# Nanobody mutations at a helical surface of Smc

## The starting design

The target was the chromosome partition protein Smc from Burkholderiaceae, possibly a single domain of it.

Target sequence: MENTPVLGNFQINLPAPNGASLSVSGYIYGDESLTSLTERMDMLREALESQQRALELPVLEERLVQLERTREQVMSAYADLLEKQKQKQLATTEKPHLRNYPLQIKQIEEEIAKGRSKVAEFRKAA

Starting nanobody (VHH) sequence: QVQLVESGGGLVQPGRSLRLSCAASGYNIEYYIMAWYRQAPGKQRELVASILPDGRTNYADSVKGRFTISRDNGKNTVYLQMNSLKPEDTAVYYCNVIIYDYWGQGTQVTVSS

Co-folded model of the target and the binder:
Amino acid sequence: MENTPVLGNFQINLPAPNGASLSVSGYIYGDESLTSLTERMDMLREALESQQRALELPVLEERLVQLERTREQVMSAYADLLEKQKQKQLATTEKPHLRNYPLQIKQIEEEIAKGRSKVAEFRKAA
Amino acid sequence: QVQLVESGGGLVQPGRSLRLSCAASGYNIEYYIMAWYRQAPGKQRELVASILPDGRTNYADSVKGRFTISRDNGKNTVYLQMNSLKPEDTAVYYCNVIIYDYWGQGTQVTVSS
Repeated sequence: MENTPVLGNFQINLPAPNGASLSVSGYIYGDESLTSLTERMDMLREALESQQRALELPVLEERLVQLERTREQVMSAYADLLEKQKQKQLATTEKPHLRNYPLQIKQIEEEIAKGRSKVAEFRKAA
Repeated sequence: QVQLVESGGGLVQPGRSLRLSCAASGYNIEYYIMAWYRQAPGKQRELVASILPDGRTNYADSVKGRFTISRDNGKNTVYLQMNSLKPEDTAVYYCNVIIYDYWGQGTQVTVSS
């Protein structure tokens, strides 16, 4: 068993959902090559990144559920608005929604597409 | 530019009521879907209630019948009336436009005997 002098330490930190962080630390040894140290740090970073993805995936999936629900609500509200317009029952205060609902639907669909792509990426990396 | 400021939280006994307010500046909430979320320590942030521009509302099952979301477009403010509070409602409460992914300080609600 060798007594290897410790020259210092390192810490690797990655962000995690809701303001948390993931971290790992280790020692820097006096008889260790720079290549060996770099390899240890890279392996630990990859392990932390894997844990980060595992923590982020359910957050992304819940966000997608919320976005899908919102899209359905807005589509229903827009359909009702169009029916009011067809029957000439649309109030003046409702007219801005004719423009805004389609824009909101487009925005929500773009966010859903981004989220689905990110979930697919995270599942491939697993 | 855009700010949402939550207020009205506090420490209350089970069975009591609180009313949360969310004052918006920098944009007009009239045209957006507004929502209340909550986050207890160690848990994911969850949707509590939402309200569409036309007044339609949606609620998490755990709060249906006890909580009411409303808005006052003239004051550019969203409210959450919380009745029959339970210890399980203890959390930091946030308001937001439902598709936005940034968060303010929130307001703490603590329900404890």

Residues are numbered sequentially along each chain, without an antibody numbering scheme. All structures and outcomes were computed from models of the interface, and none was measured.

The nanobody lay against helices of the target. In CDR1, Tyr31 rested on target Pro96 and His97, and Ile33 on target Val74. In CDR2, Leu52 and Asn58 met target Gln73, Pro53 met target His97 and Tyr101, and Arg56 paired with target Asp80. In CDR3, Ile98 and Ile99 reached target Thr70 and Ile108, respectively. Framework residues Gln44 and Leu47 lay against target Val59 and Gln66.

Each candidate was made from, and compared with, the best design up to that point, called the parent sequence. All mutations were in the binder.

## CDR2 and the edge of CDR3

Predicted binding after Ser50Ile was reduced. The CDR2 serine had only grazed target Gln73, and with isoleucine the nanobody could not be placed reliably, so no new contacts could be read. A larger, branched side chain may have crowded this polar spot. The mutation was dropped.

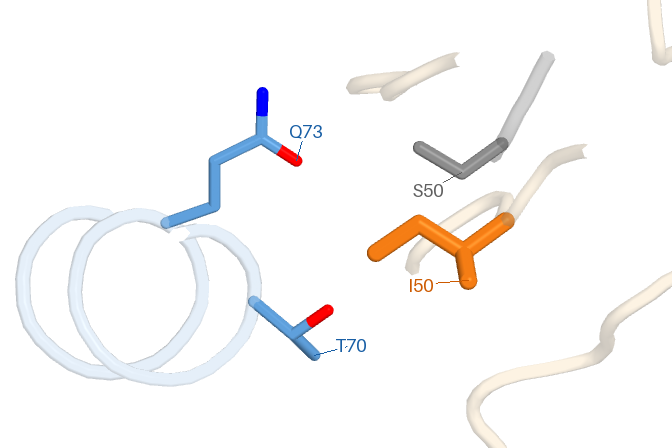
Ser50Ile near target Thr70 and Gln73, with the old side chain in gray, the new one in orange and target residues in blue. Throughout, dashed lines are the polar contacts of just the one model drawn; only those that persist from model to model count as bonds in the text.

Swapping in Tyr100Arg gave a candidate predicted to bind much like the parent sequence. The CDR3 tyrosine had brushed target Arg63, and the arginine made no lasting contact, suggesting that this position contributed little. The parent sequence was retained.

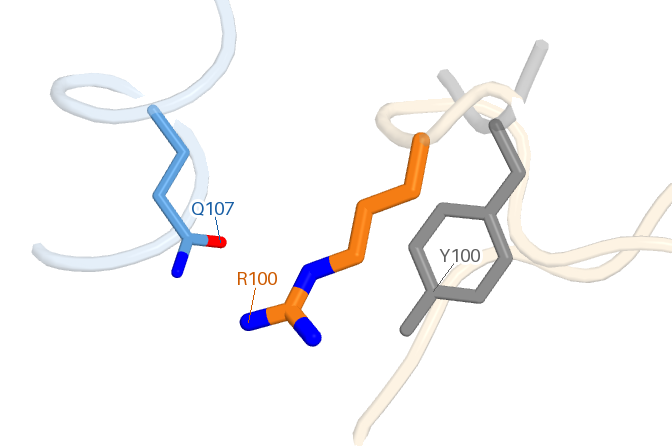
Tyr100Arg with target Gln107.

For the Arg56Tyr candidate, modelled binding deteriorated. The CDR2 arginine had hydrogen-bonded to target Ser76, lain against Ala77 and formed a salt bridge with Asp80. Tyrosine cannot supply that positive charge, which may explain why no dependable placement was found. Arg56 stayed.

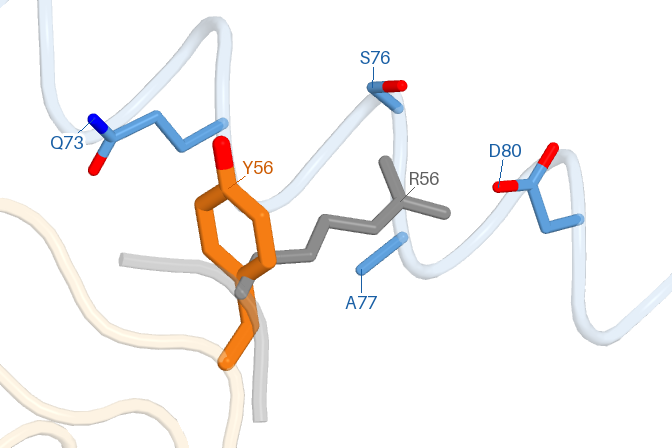
Arg56Tyr with target Gln73, Ser76, Ala77 and Asp80.

The model indicated that Arg56Tyr, Asn58Asp and Tyr100His together weakened the interface. The binding position became uncertain, and the set was discarded. Arg56Tyr had done this alone, so little could be learned about an acid at position 58, facing target Gln73, or a histidine at the peripheral position 100.

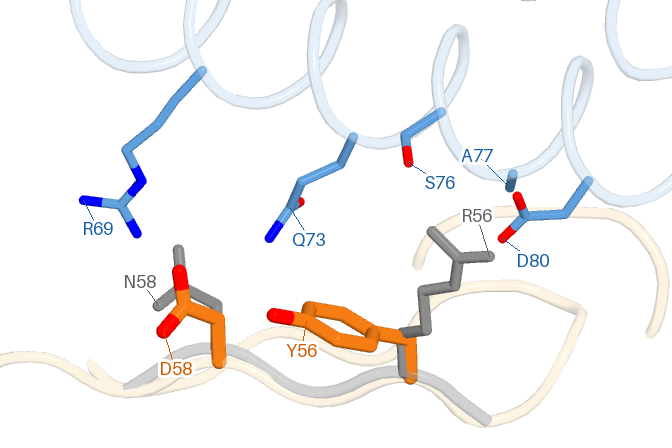
Arg56Tyr and Asn58Asp, laid onto the parent pose, with target Arg69, Gln73, Ser76, Ala77 and Asp80.

## CDR1 and the neighbouring loops

Following Tyr31Trp, Leu52Lys and Pro53Trp, the target was expected to be bound less well than by the parent sequence. Two bulky indoles replaced the residues fitted around target His97, and a charge replaced the leucine against target Gln73. Any of these could have caused the unresolved placement, and none was kept.

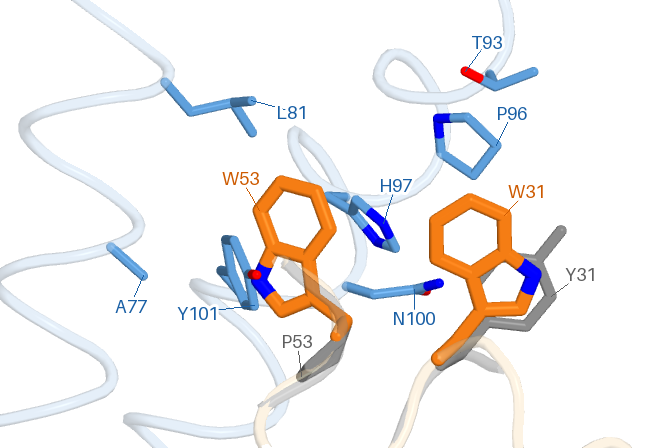
Tyr31Trp and Pro53Trp, laid onto the parent pose, with target Ala77, Leu81, Thr93, Pro96, His97, Asn100 and Tyr101.

With Ile33Ser, Arg56Thr and Asp101Gln, predicted binding fell. Serine offered less nonpolar surface to target Val74, and threonine had no charge for target Asp80, while binder Asp101 in CDR3 had made no persistent contact. The candidate lacked a trustworthy placement and was dropped, with the individual effects unknown.

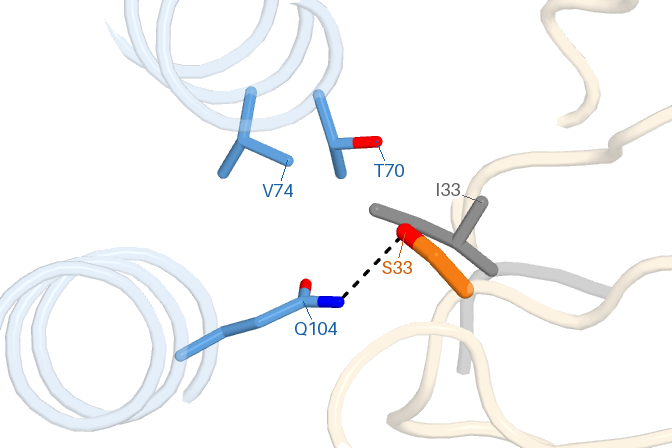
Ile33Ser with target Thr70, Val74 and Gln104.

Introducing Arg56Asn produced a weaker predicted binder, with no settled position on the target. Asparagine can form hydrogen bonds, but it is short and neutral, and probably could not replace the link to target Asp80. The parent sequence stood.

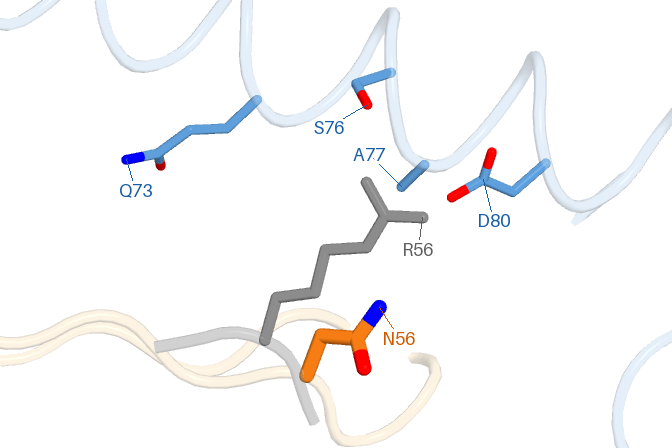
Arg56Asn with target Gln73, Ser76, Ala77 and Asp80.

For the candidate carrying Tyr31Arg, Arg56Lys and Asp101Tyr, computed binding worsened, and it was set aside without a reliable placement. Lysine preserved the charge at position 56, though not arginine's reach or hydrogen-bonding geometry. Because the ring against target Pro96 and His97 was also removed and binder position 101 altered, this did not show whether lysine alone would serve.

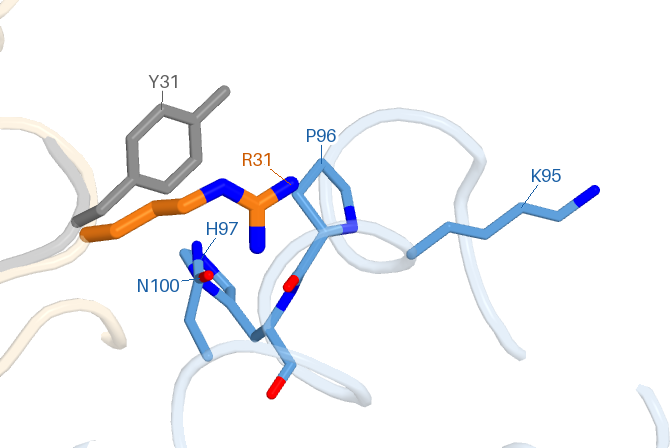
Tyr31Arg, laid onto the parent pose, with target Lys95, Pro96, His97 and Asn100.

## CDR2 along the target helices

According to the model, Asp54Ile weakened the interface and left the nanobody's position in doubt. The aspartate had only skimmed target Ala77 and Tyr101, so its contacts did not explain the loss. Aspartate often stabilizes tight turns, and it may have helped shape CDR2. It was retained.

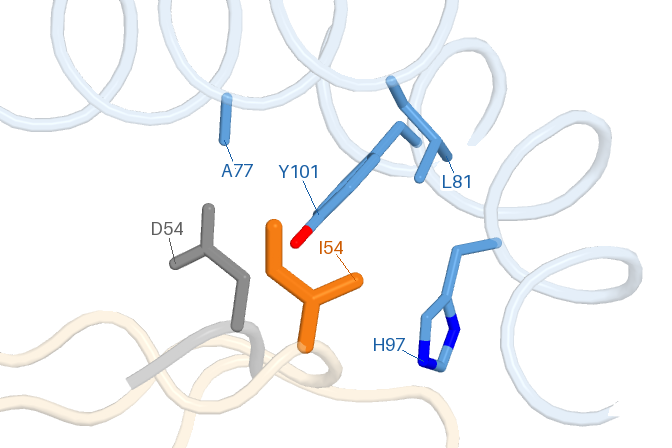
Asp54Ile with target Ala77, Leu81, His97 and Tyr101.

After Asp54Val, the target was predicted to be held less well than by the parent sequence. The smaller valine gave no credible placement either and was dropped. Both replacements were nonpolar and branched next to the backbone, which was consistent with a loop needing aspartate's polarity or conformational preferences.

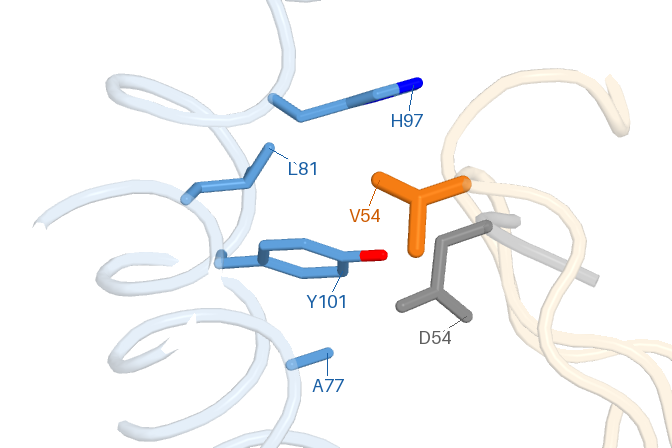
Asp54Val with target Ala77, Leu81, His97 and Tyr101.

Modelled binding after Pro53Ile, Asn58Lys and Ile98Leu was reduced. The set removed the rigid ring against target His97 and Tyr101, put a charge beside target Gln73 and reshaped the side chain on target Thr70. With the placement uncertain, no single cause could be identified, and the parent sequence was kept.

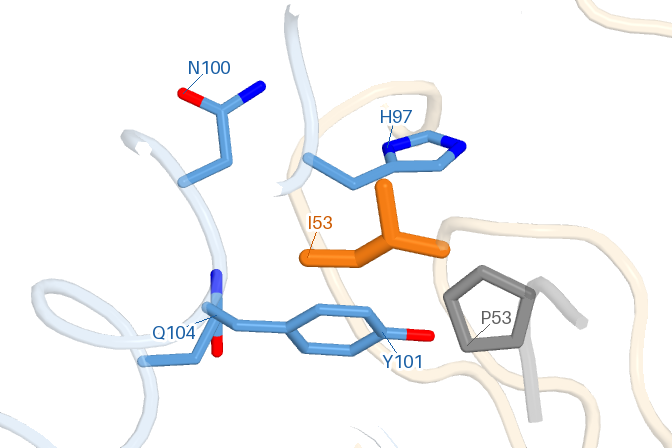
Pro53Ile with target His97, Asn100, Tyr101 and Gln104.

Swapping in Ser50Tyr, Arg56Ser and Asn58Asp gave a weaker predicted binder that the model could not position. Two residues facing target Gln73 gained bulk or charge, while the partner of target Asp80 was removed. These effects could not be separated, and the set was discarded.

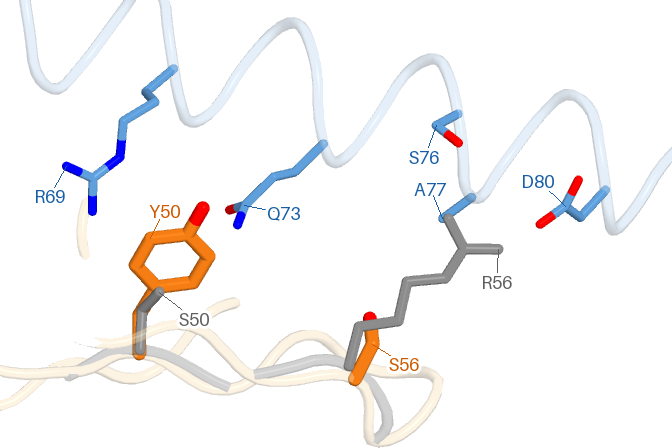
Arg56Ser and Ser50Tyr, laid onto the parent pose, with target Arg69, Gln73, Ser76, Ala77 and Asp80.

For the Arg56Gln candidate, predicted binding declined and no stable placement emerged. Glutamine reaches farther than asparagine but is also neutral, suggesting that extra length and hydrogen bonding could not replace the salt bridge to target Asp80. Arginine was retained.

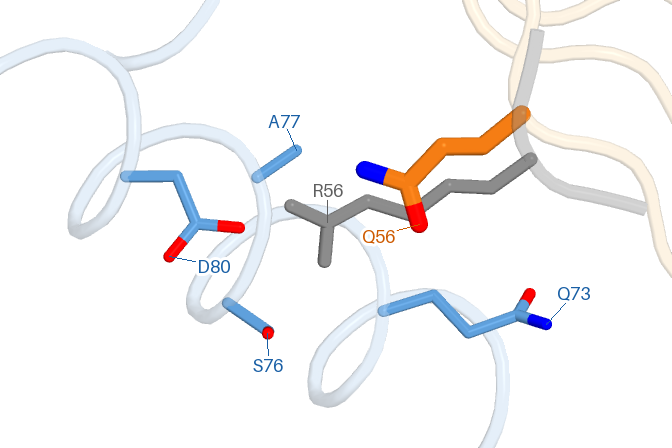
Arg56Gln with target Gln73, Ser76, Ala77 and Asp80.

The model found that Arg56Ser weakened the interface, again without a well-defined complex, and it was dropped. Serine offers neither a charge for target Asp80 nor a long chain to lay over target Ala77. This mutation alone could therefore have accounted for the earlier result with Ser50Tyr and Asn58Asp.

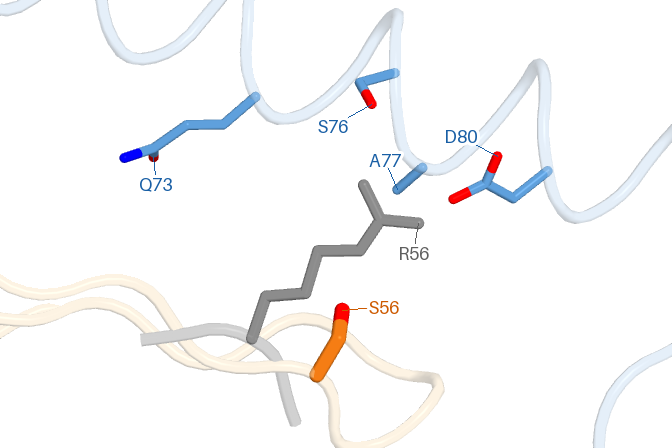
Arg56Ser with target Gln73, Ser76, Ala77 and Asp80.

Following Leu52Tyr, the target was expected to be bound more weakly. Leucine had sat against target Gln73, whereas the tyrosine candidate could not be placed with confidence. A longer, rigid ring may not have fitted against the helix, and Leu52 stayed.

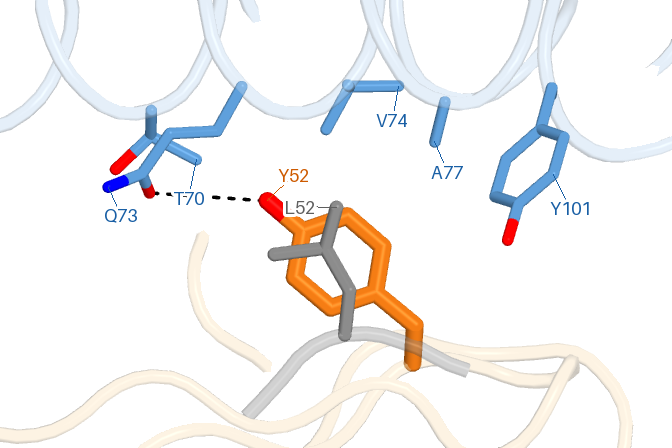
Leu52Tyr with target Thr70, Gln73, Val74, Ala77 and Tyr101.

## CDR3 and the surrounding loops

Predicted binding after Ile99Leu was greatly improved. The CDR3 isoleucine had contacted target Ile108 and made a backbone hydrogen bond to target Arg63. Leucine gave up that bond but lay against target Gln107, Ile108 and Glu111. Its branch sits one carbon farther out, which probably suited the surface formed by Ile108 and the aliphatic parts of its neighbours.

CDR2 also gained contacts: Arg56 settled against target Ser76, the Thr57 backbone hydrogen-bonded to target Gln73, and Asn58 hydrogen-bonded to target Gln66. This suggested a slight reseating of the whole nanobody. The candidate became the parent sequence.

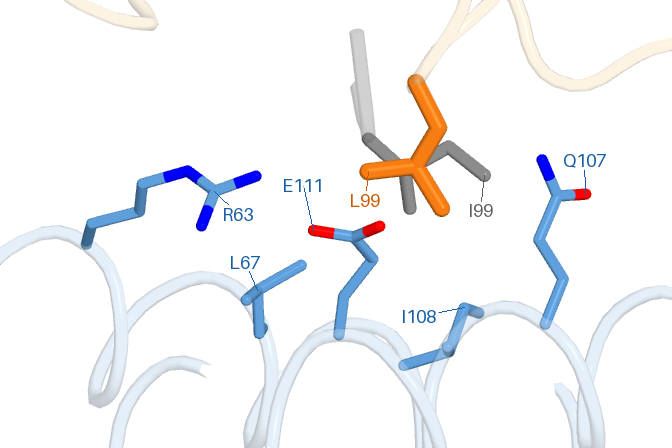
Ile99Leu with target Arg63, Leu67, Gln107, Ile108 and Glu111.

Swapping in Tyr31Met left predicted binding about level with the new parent sequence. Methionine kept the CDR1 contact with target Pro96 but lost that with His97, and binder Lys64 came close to the like-charged target Arg69. A flexible nonpolar chain apparently sufficed here, but offered no advantage and was not carried forward.

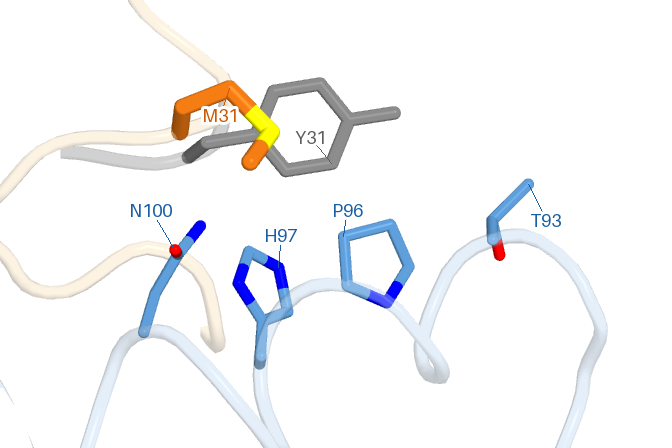
Tyr31Met with target Thr93, Pro96, His97 and Asn100.

For the candidate with Asn28Asp, Thr57Ser and Ile98Phe, modelled binding improved. Position 28 in CDR1 had no regular contact before or after, and Ser57 preserved the backbone hydrogen bond to target Gln73. Phe98 extended the contact with target Thr70 to the hydrophobic Leu67 and Ile108, and binder Tyr31 gained a hydrogen bond to the backbone of target Thr93. The ring plausibly filled space between the helices, although no candidate isolated its effect. All three mutations entered the parent sequence.

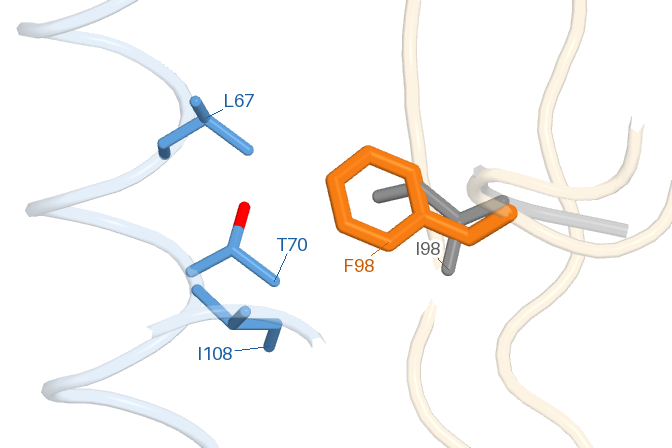
Ile98Phe with target Leu67, Thr70 and Ile108.

The model indicated that Pro53His, Arg56Tyr and Phe98His together weakened the interface severely, leaving no convincing placement. The set replaced the proline against target His97 and Tyr101, removed the charge paired with target Asp80, and put a more polar ring at the Leu67 and Ile108 patch. Arg56Tyr had been unfavorable alone, but each mutation's share here was unknown. None was kept.

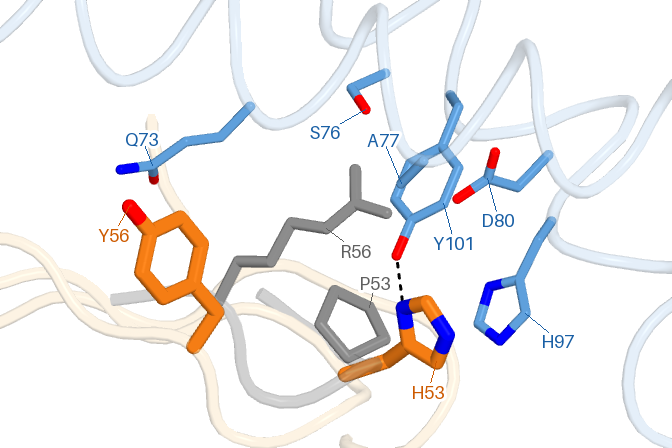
Arg56Tyr and Pro53His with target Gln73, Ser76, Ala77, Asp80, His97 and Tyr101.

## The resulting complex

The best design overall carried Asn28Asp, Thr57Ser, Ile98Phe and Ile99Leu. It was predicted to bind far better than the starting design, with moderate confidence in the modelled interface.

Final sequence: QVQLVESGGGLVQPGRSLRLSCAASGYDIEYYIMAWYRQAPGKQRELVASILPDGRSNYADSVKGRFTISRDNGKNTVYLQMNSLKPEDTAVYYCNVFLYDYWGQGTQVTVSS

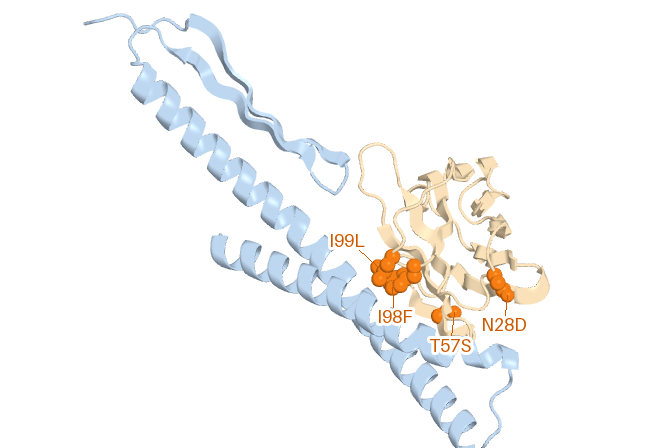
The whole final complex, with the target in pale blue, the binder in pale orange and side chains differing from the start as orange spheres.

## What the predictions favor for this target

The predictions favored nonpolar CDR3 side chains around target Ile108. Leucine at binder position 99 gave the clearest gain, and phenylalanine at 98, reaching target Leu67 and Thr70, was part of a further one.

In CDR2, they favored a long, positively charged arginine at 56 facing target Asp80. Leu52 covered target Gln73 and Val74, Pro53 met target His97 and Tyr101, and residues 57 to 59 hydrogen-bonded to target Gln73 and Gln66, largely through the backbone. Tyrosine or methionine at binder position 31 served against target Pro96, and position 100 tolerated arginine.

The changes to avoid were neutral replacements at binder position 56, isoleucine in place of the small Ser50, tyrosine at 52, and branched nonpolar residues at 54. Mutations tried only in combination remained individually unresolved.